The surface covered by the binder on this FlbD family flagellar protein from Exiguobacterium combined an exposed strand edge, a short helical turn preceding it and one face of a long helix. It offered backbone groups for hydrogen bonding alongside both hydrophobic and charged side chains. The binder was a nanobody of 121 residues, numbered here sequentially along the chain rather than by an antibody convention.

Target sequence: MITLTTLRETPLVLNAILIEAVRSTPDTTIQLVGGQTYVVKETLEEVKDATIDFYRQVGLTGLNSARRLEDGRRKEEE

Starting nanobody: QVQLVESGGGLVQAGGSLRLSCAASGRLDNLLFMGWFRQAPGKEREFVAVVIIPIGRIDYAHSVKGRFTISRDNAKNTVYLQMNSLKPEDTAVYYCAVQLDDEAGELIMYWGQGTQVTVSS

In silico complex, binder last:
Amino acid sequence: MITLTTLRETPLVLNAILIEAVRSTPDTTIQLVGGQTYVVKETLEEVKDATIDFYRQVGLTGLNSARRLEDGRRKEEE
Amino acid sequence: QVQLVESGGGLVQAGGSLRLSCAASGRLDNLLFMGWFRQAPGKEREFVAVVIIPIGRIDYAHSVKGRFTISRDNAKNTVYLQMNSLKPEDTAVYYCAVQLDDEAGELIMYWGQGTQVTVSS
Repeated sequence: MITLTTLRETPLVLNAILIEAVRSTPDTTIQLVGGQTYVVKETLEEVKDATIDFYRQVGLTGLNSARRLEDGRRKEEE
Repeated sequence: QVQLVESGGGLVQAGGSLRLSCAASGRLDNLLFMGWFRQAPGKEREFVAVVIIPIGRIDYAHSVKGRFTISRDNAKNTVYLQMNSLKPEDTAVYYCAVQLDDEAGELIMYWGQGTQVTVSS
């Protein structure tokens, strides 16, 4: 989950996996899978940074609620 | 530009299994995830399973957890969905999706054409 700020200065919590598009024209608009759209105060770059930070999170909950993929089914074998 | 090619859909009896494949090609720099969504008639497209590329984390929709397994072939940018213990409620068009940070600086998803999965009783 990432937390953003609507233009009305209310918190907006989104599942980053559901972000279909983020555009800046001129406000930052987030389109979700399913068709919902939101306008937020964060810049395009801030939304991208929050998304990337969320995806890189292994810390407090990563060991309990997420499983690390080792990349590939096999190495060295073909 | 990104191209996604799905395969493996079809008709199967309840309790059966199918394996979906999705091969991604094109400009895949800064890929954030690869995954599967589905859309049943008259319903919104919903999340099914994802591999989050930066750290390899896997996540599932609650409705498929324990029955579906997502996996990835790193060498080929290919993702698979093994679907076991299929139910009629799993009937949908299954879409491969990738999320990436494109060269224009936008965060965007690309979608495959979809493959139909039909589960009969």

All structures and mutational effects described here came from computation, and none was measured experimentally.

In the starting complex, CDR3 lay along the target strand, with binder Leu107 and Met109 making backbone hydrogen bonds to target Val22 and Glu20, respectively. Binder Gln99 hydrogen-bonded to the backbone of target Ala16 and Ile19 and to Tyr55, while binder Asp101 formed a salt bridge with target Lys48. CDR1 and CDR2 met the long helix at Tyr55 and Arg56, and framework residues covered the target's Ile17, Glu20 and Val33. Each round introduced mutations into the parent, meaning the best design so far, and was judged against it.

The first round combined E106T and I108S, which were computed to be unfavorable. Binder Glu106 had only brushed target Val22, Arg23, Leu44 and Lys48, whereas threonine settled against Leu44. Ser108, like the isoleucine it replaced, lay lightly on the target strand. The contacts gave no clear explanation, although removing an acid near two basic residues may have contributed. The parent was retained.

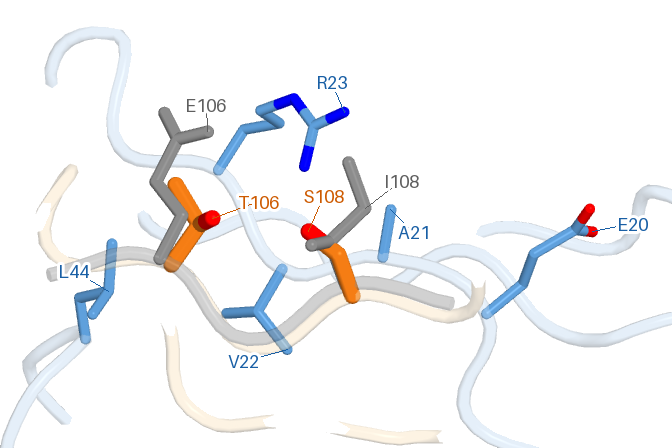
E106T and I108S near target Glu20, Arg23 and Leu44, with old side chains in gray, new ones in orange and target residues in blue. Each close-up shows one of several predicted models, with close polar atoms joined by dashes; only those that persist from model to model count as bonds in the text.

Pairing E106T with M109V gave a variant predicted to bind much worse. Binder Met109 had packed against target Leu18, Glu20 and Val33. Valine preserved the backbone hydrogen bond and packing with Glu20 but no longer reached the two hydrophobic residues, and Thr106 made only glancing contact. Since E106T was shared with the milder loss of round one, the shortened side chain at 109 was the likelier source of the additional penalty.

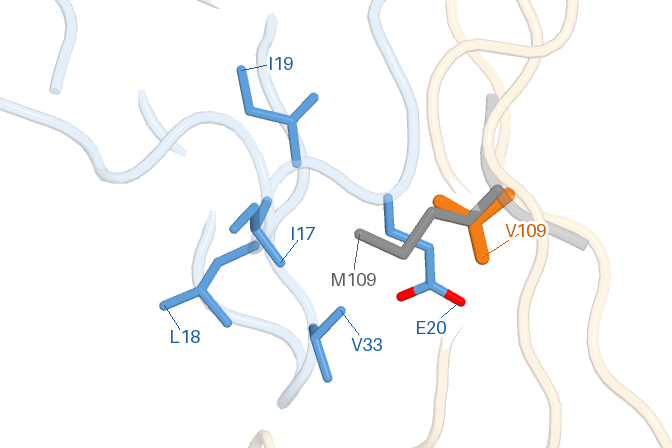
M109V beside target Leu18, Glu20 and Val33.

In round three, I55T with G105W was computed to be unfavorable. Binder Thr55 still packed on target Arg56, as isoleucine had. The backbone of binder Gly105, however, had hydrogen-bonded to target Lys48, and tryptophan gave up this bond for a faint contact with Val22. Glycine permits backbone conformations that are difficult for other residues, and the loop may have depended on one.

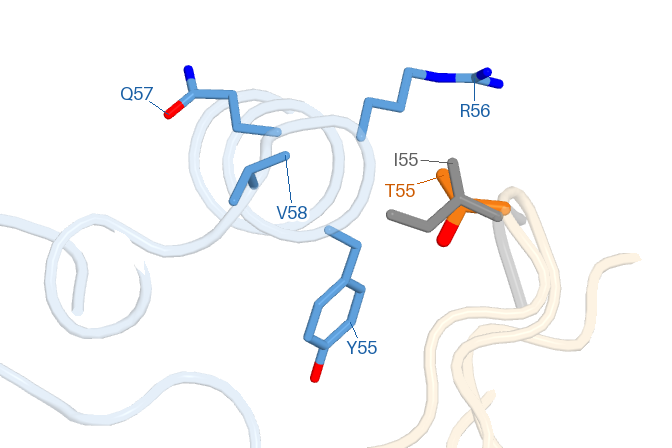
I55T beside target Tyr55, Arg56 and Val58.

The variant carrying I52F and L107F was predicted to bind far worse. At binder position 52, phenylalanine extended the contact with target Tyr55 to Ile17 and Val58. Binder Phe107 kept the backbone bond to target Val22 and the packing on Val22 and Thr51, and added Ile19 and Lys48. Elsewhere, CDR1 gained packing on the helix while binder Met109 lost target Leu18. The broader contact did not explain the result, though a rigid ring may have fitted poorly between strand and helix.

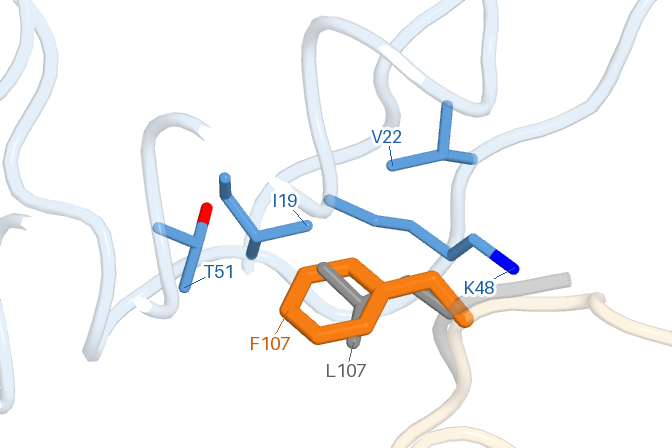
L107F among target Ile19, Val22, Lys48 and Thr51.

Round five introduced G56A and E106K, a combination computed to be strongly unfavorable. Binder position 56 made no lasting contact as either glycine or alanine. Lysine at 106 grazed target Val22 and Leu44 but no longer approached Arg23 or Lys48. Charge repulsion was a plausible cause, although the loss of glycine could also have strained CDR2.

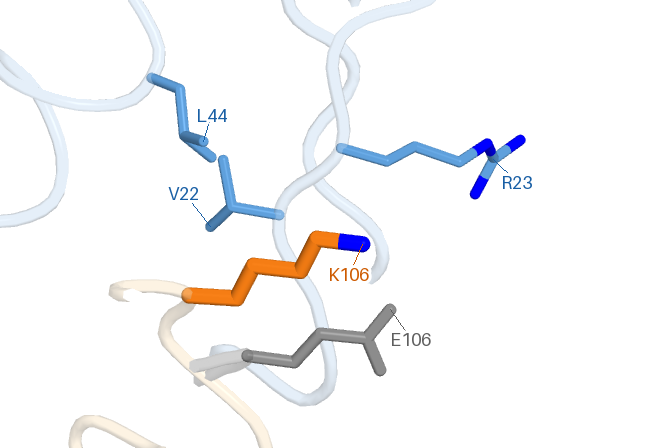
E106K near target Val22, Arg23 and Leu44.

Much worse binding was predicted for L107E with I108A. No reliable binding orientation emerged, so new contacts could not be assigned. In the parent, binder Leu107 had rested on target Val22 and Thr51, while Ile108 had scarcely engaged the strand. Placing a carboxylate in that largely nonpolar site would be expected to carry a desolvation cost.

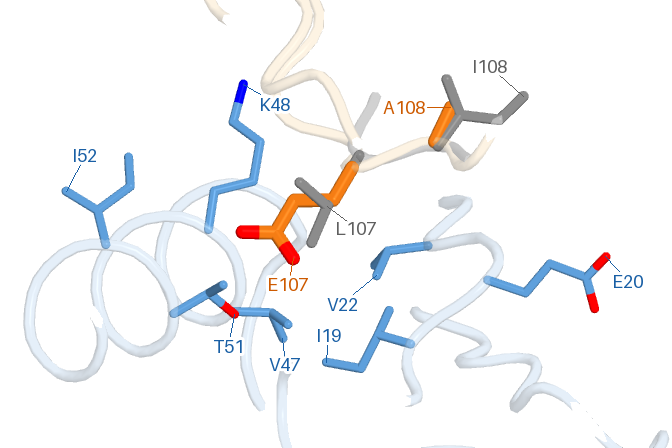
L107E and I108A laid onto the parent's pose, near target Glu20, Val22, Lys48 and Thr51.

The seventh round joined G56E to G105W and was computed to be highly unfavorable. Binder Glu56, like the glycine before it, stayed clear of the target. Trp105 packed against target Lys48 in place of the former backbone hydrogen bond. The backbone bond between binder Leu107 and target Val22 also disappeared, as did the packing of binder Met109 on target Leu18, suggesting that CDR3 had been disturbed along the strand.

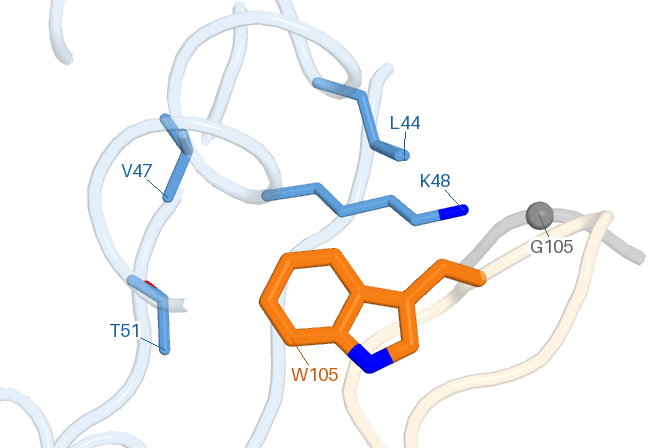
G105W beside target Leu44, Lys48 and Thr51.

With V50A and L107G, the nanobody was predicted to bind far worse, and its placement on the target became uncertain. Binder Val50 had only skimmed target Ile17. Glycine at 107 removed the side chain that had covered target Val22 and Thr51, and its flexibility may also have loosened the backbone pairing.

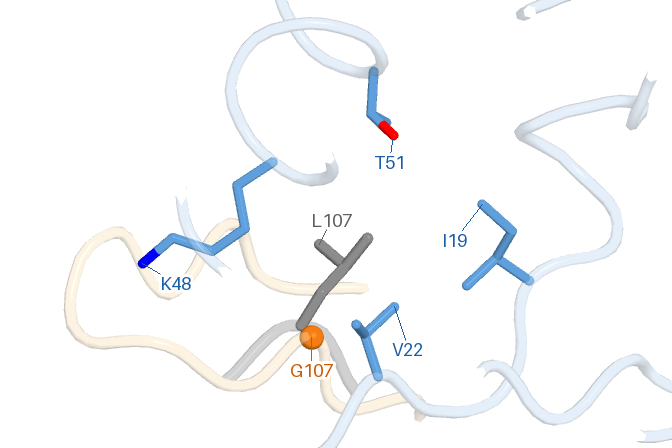
L107G laid onto the parent's pose, with target Ile19, Val22, Lys48 and Thr51.

In round nine, P54E with R57A was computed to be favorable, and this variant became the parent. Neither binder Pro54 nor Arg57 had made steady contact with the target. The new Glu54 packed against target Arg56 and formed a salt bridge with it, while Ala57 remained out of contact. Binder Glu106 also gained packing and a salt bridge with target Arg23. Both mutations made CDR2 more negative, which plausibly suited the basic end of the helix, but their contributions were not separated.

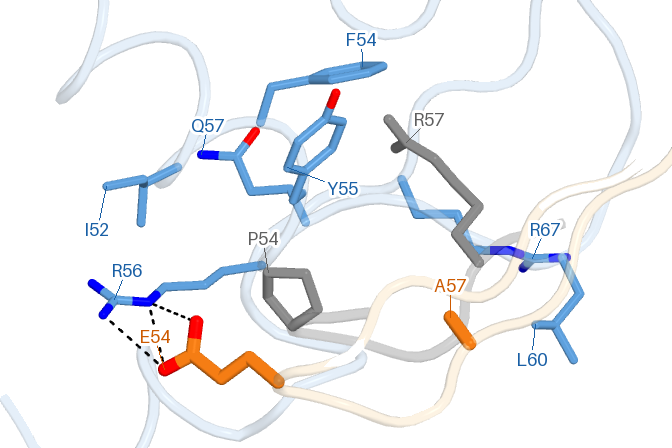
P54E and R57A near target Tyr55, Arg56 and Arg67.

F33V and L107Y together were computed to be strongly unfavorable, and no dependable complex was obtained. In the current parent, binder Phe33 had packed on target Ile17, and binder Leu107 on target Val22, Lys48 and Thr51. Either a smaller side chain over Ile17 or a bulky phenol between strand and helix could have been responsible.

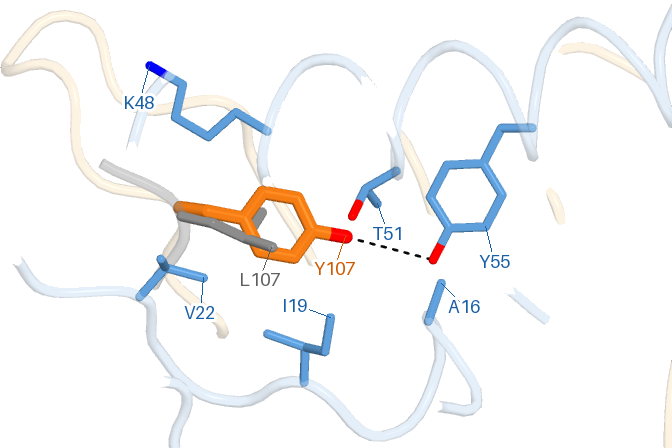
L107Y with target Ile19, Val22, Lys48, Thr51 and Tyr55.

Round eleven tested I52V and L107V, for which far worse binding was predicted. The binding orientation was again unresolved. These conservative changes shortened both binder Ile52, which had lain against target Tyr55, and binder Leu107. Every variant replacing Leu107 had now fared badly, whether the substitute was larger, smaller or charged. This suggested a close requirement for the shape of leucine, although each had carried a second mutation.

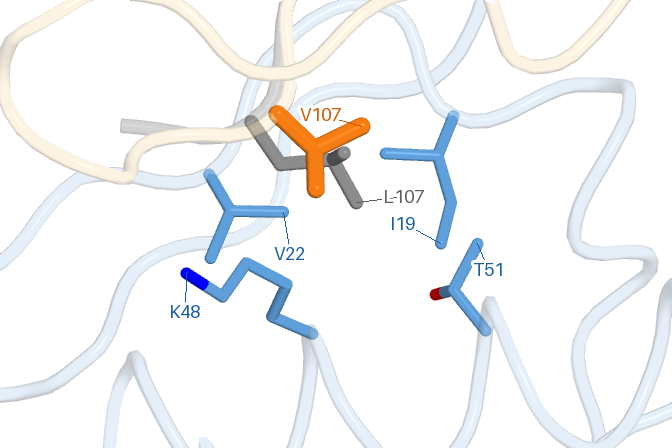
L107V among target Ile19, Val22, Lys48 and Thr51.

The combination of L32V and I58E was computed to be unfavorable. Binder Leu32 had packed on target Tyr55, whereas valine only grazed that residue and target Ile52. Binder position 58, previously out of contact, now brushed target Val58 and Arg67. The nanobody shifted, bringing its Asp59 onto target Val58 but losing the packing of Phe33 on target Ile17, that of Glu54 on target Arg56, and the Gln99 bond to target Ala16. Weaker support against the helix may have allowed this movement.

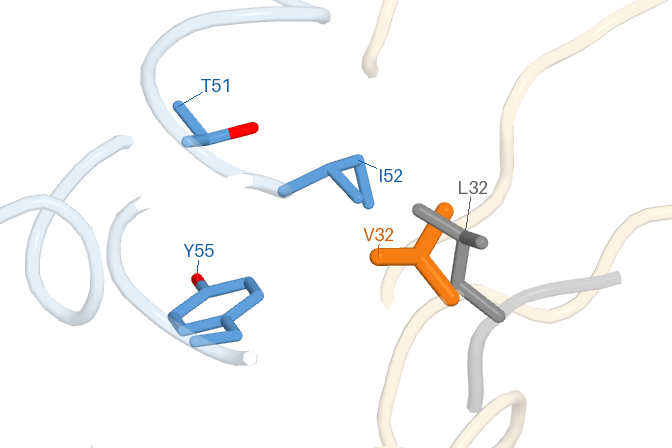
L32V beside target Thr51, Ile52 and Tyr55.

L32Y with A104E was predicted to bind better and was carried forward as the parent. Binder Tyr32 packed on both Ile52 and Tyr55 of the target, where leucine had covered only Tyr55. Position 104 made no steady contact before or after. Binder Glu106 exchanged its salt bridge with target Arg23 for a hydrogen bond to the Ser24 backbone, and binder Leu107 gained target Ile19, while Asp101 lost its packing on target Lys48 but kept the salt bridge. Fuller coverage of the helix by the aromatic ring was a reasonable explanation, though an indirect effect of Glu104 could not be excluded.

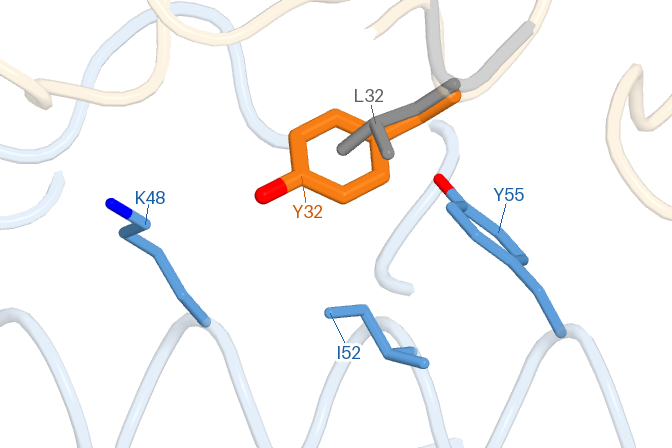
L32Y near target Lys48, Ile52 and Tyr55, with the old binder laid onto the new pose.

In round fourteen, I58E and Q99Y were computed to be highly unfavorable, leaving no credible binding orientation. Binder Ile58 had been out of contact, but Gln99 had hydrogen-bonded to target Tyr55 and the backbone of Ala16 and Ile19. Tyrosine probably could not reproduce the compact donor and acceptor geometry of the amide. I58E had also appeared in an earlier unfavorable variant, however, and may have contributed.

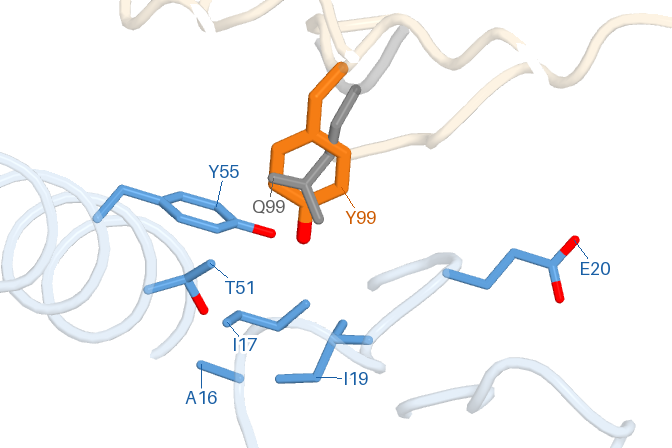
Q99Y with target Ala16, Ile19 and Tyr55.

I52F with L100Q was predicted to bind about as well as the parent, which was kept. Binder Phe52 again added target Ile17 and Val58 to its contact with Tyr55, and position 100 remained away from the target. Binder Phe33 and Gln99 gained packing on target Tyr55, but binder Phe37 lost target Val33 and Met109 lost target Leu18. These gains and losses may have offset one another.

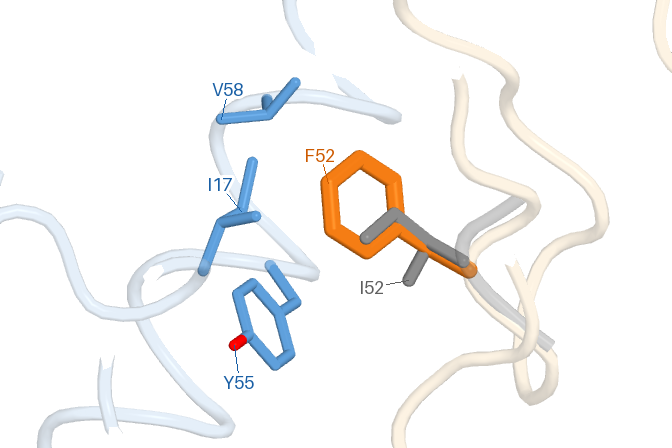
I52F against target Ile17, Tyr55 and Val58.

Combining I52F with I58T was computed to be essentially neutral, and the parent stood. Binder Phe52 made the same wider contacts, while Thr58, like isoleucine, did not engage the target. Binder Tyr32, Phe33 and Phe37 gained target Thr51, Tyr55 and Leu18, respectively, as Met109 lost Leu18. The repeated tolerance of Phe52, albeit in a later parent, pointed to L107F as the main liability in round four.

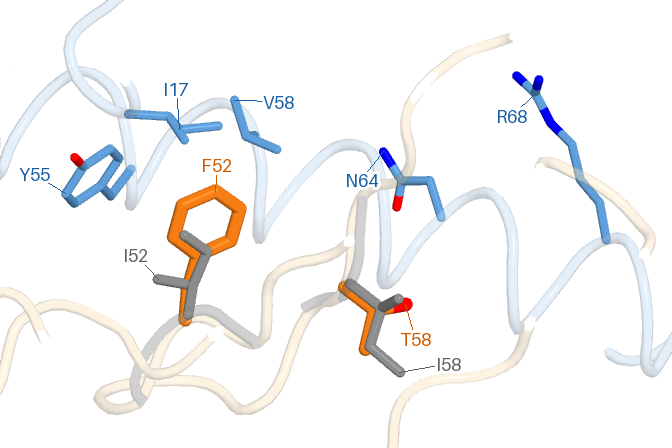
I52F and I58T with target Ile17, Tyr55, Val58 and Asn64.

For L31I with I55T, no appreciable change in binding was predicted. Binder position 31 stayed out of contact. Binder Ile55, which in this parent had packed on target Gly59, gave way to a threonine that only skimmed target Tyr55. Binder Phe33 and Ala57 gained target Tyr55 and Val58, respectively, and target Leu18 passed from binder Met109 to Phe37. The apparent tolerance of Thr55 suggested that G105W had caused the loss in round three.

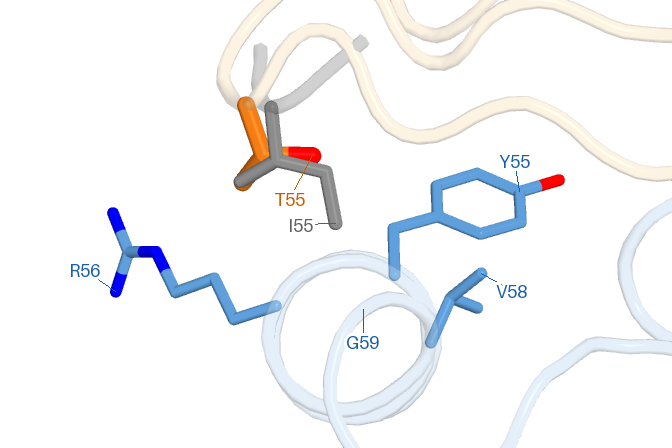
I55T near target Tyr55, Arg56 and Gly59.

The best design overall was therefore that of round thirteen, carrying L32Y, P54E, R57A and A104E. Its interface was modelled with confidence, and it was predicted to bind far better than the starting nanobody.

Final nanobody: QVQLVESGGGLVQAGGSLRLSCAASGRLDNLYFMGWFRQAPGKEREFVAVVIIEIGAIDYAHSVKGRFTISRDNAKNTVYLQMNSLKPEDTAVYYCAVQLDDEEGELIMYWGQGTQVTVSS

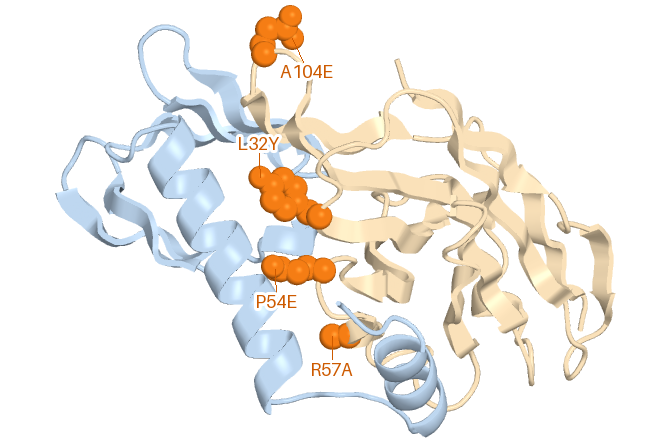
The final complex, with the target in pale blue, the binder in pale orange and side chains differing from the start as orange spheres.

Taken together, the predictions favored a binder that paired its CDR3 backbone with target Glu20 and Val22 and packed closely on either side. They favored leucine at binder position 107, against target Ile19, Val22 and Lys48, and a long hydrophobic side chain such as methionine at 109, reaching target Leu18 and Val33. Glutamine at 99 supplied hydrogen bonds, and glycine at 105 preserved the backbone bond to target Lys48. Aromatic binder residues covered the remaining patches, with Tyr32 on target Ile52 and Tyr55, Phe33 and Phe47 on target Ile17, and Phe37 and Trp111 on target Val33. Acids at binder positions 54, 101 and 106 complemented the target's Arg56, Lys48 and Arg23. Although mutations were always tested in pairs, the predictions argued against replacing the binder's Leu107, Gln99 or Glu106, shortening its side chains at 32 or 109, or adding bulk at 105, and showed no benefit from a larger residue at 52.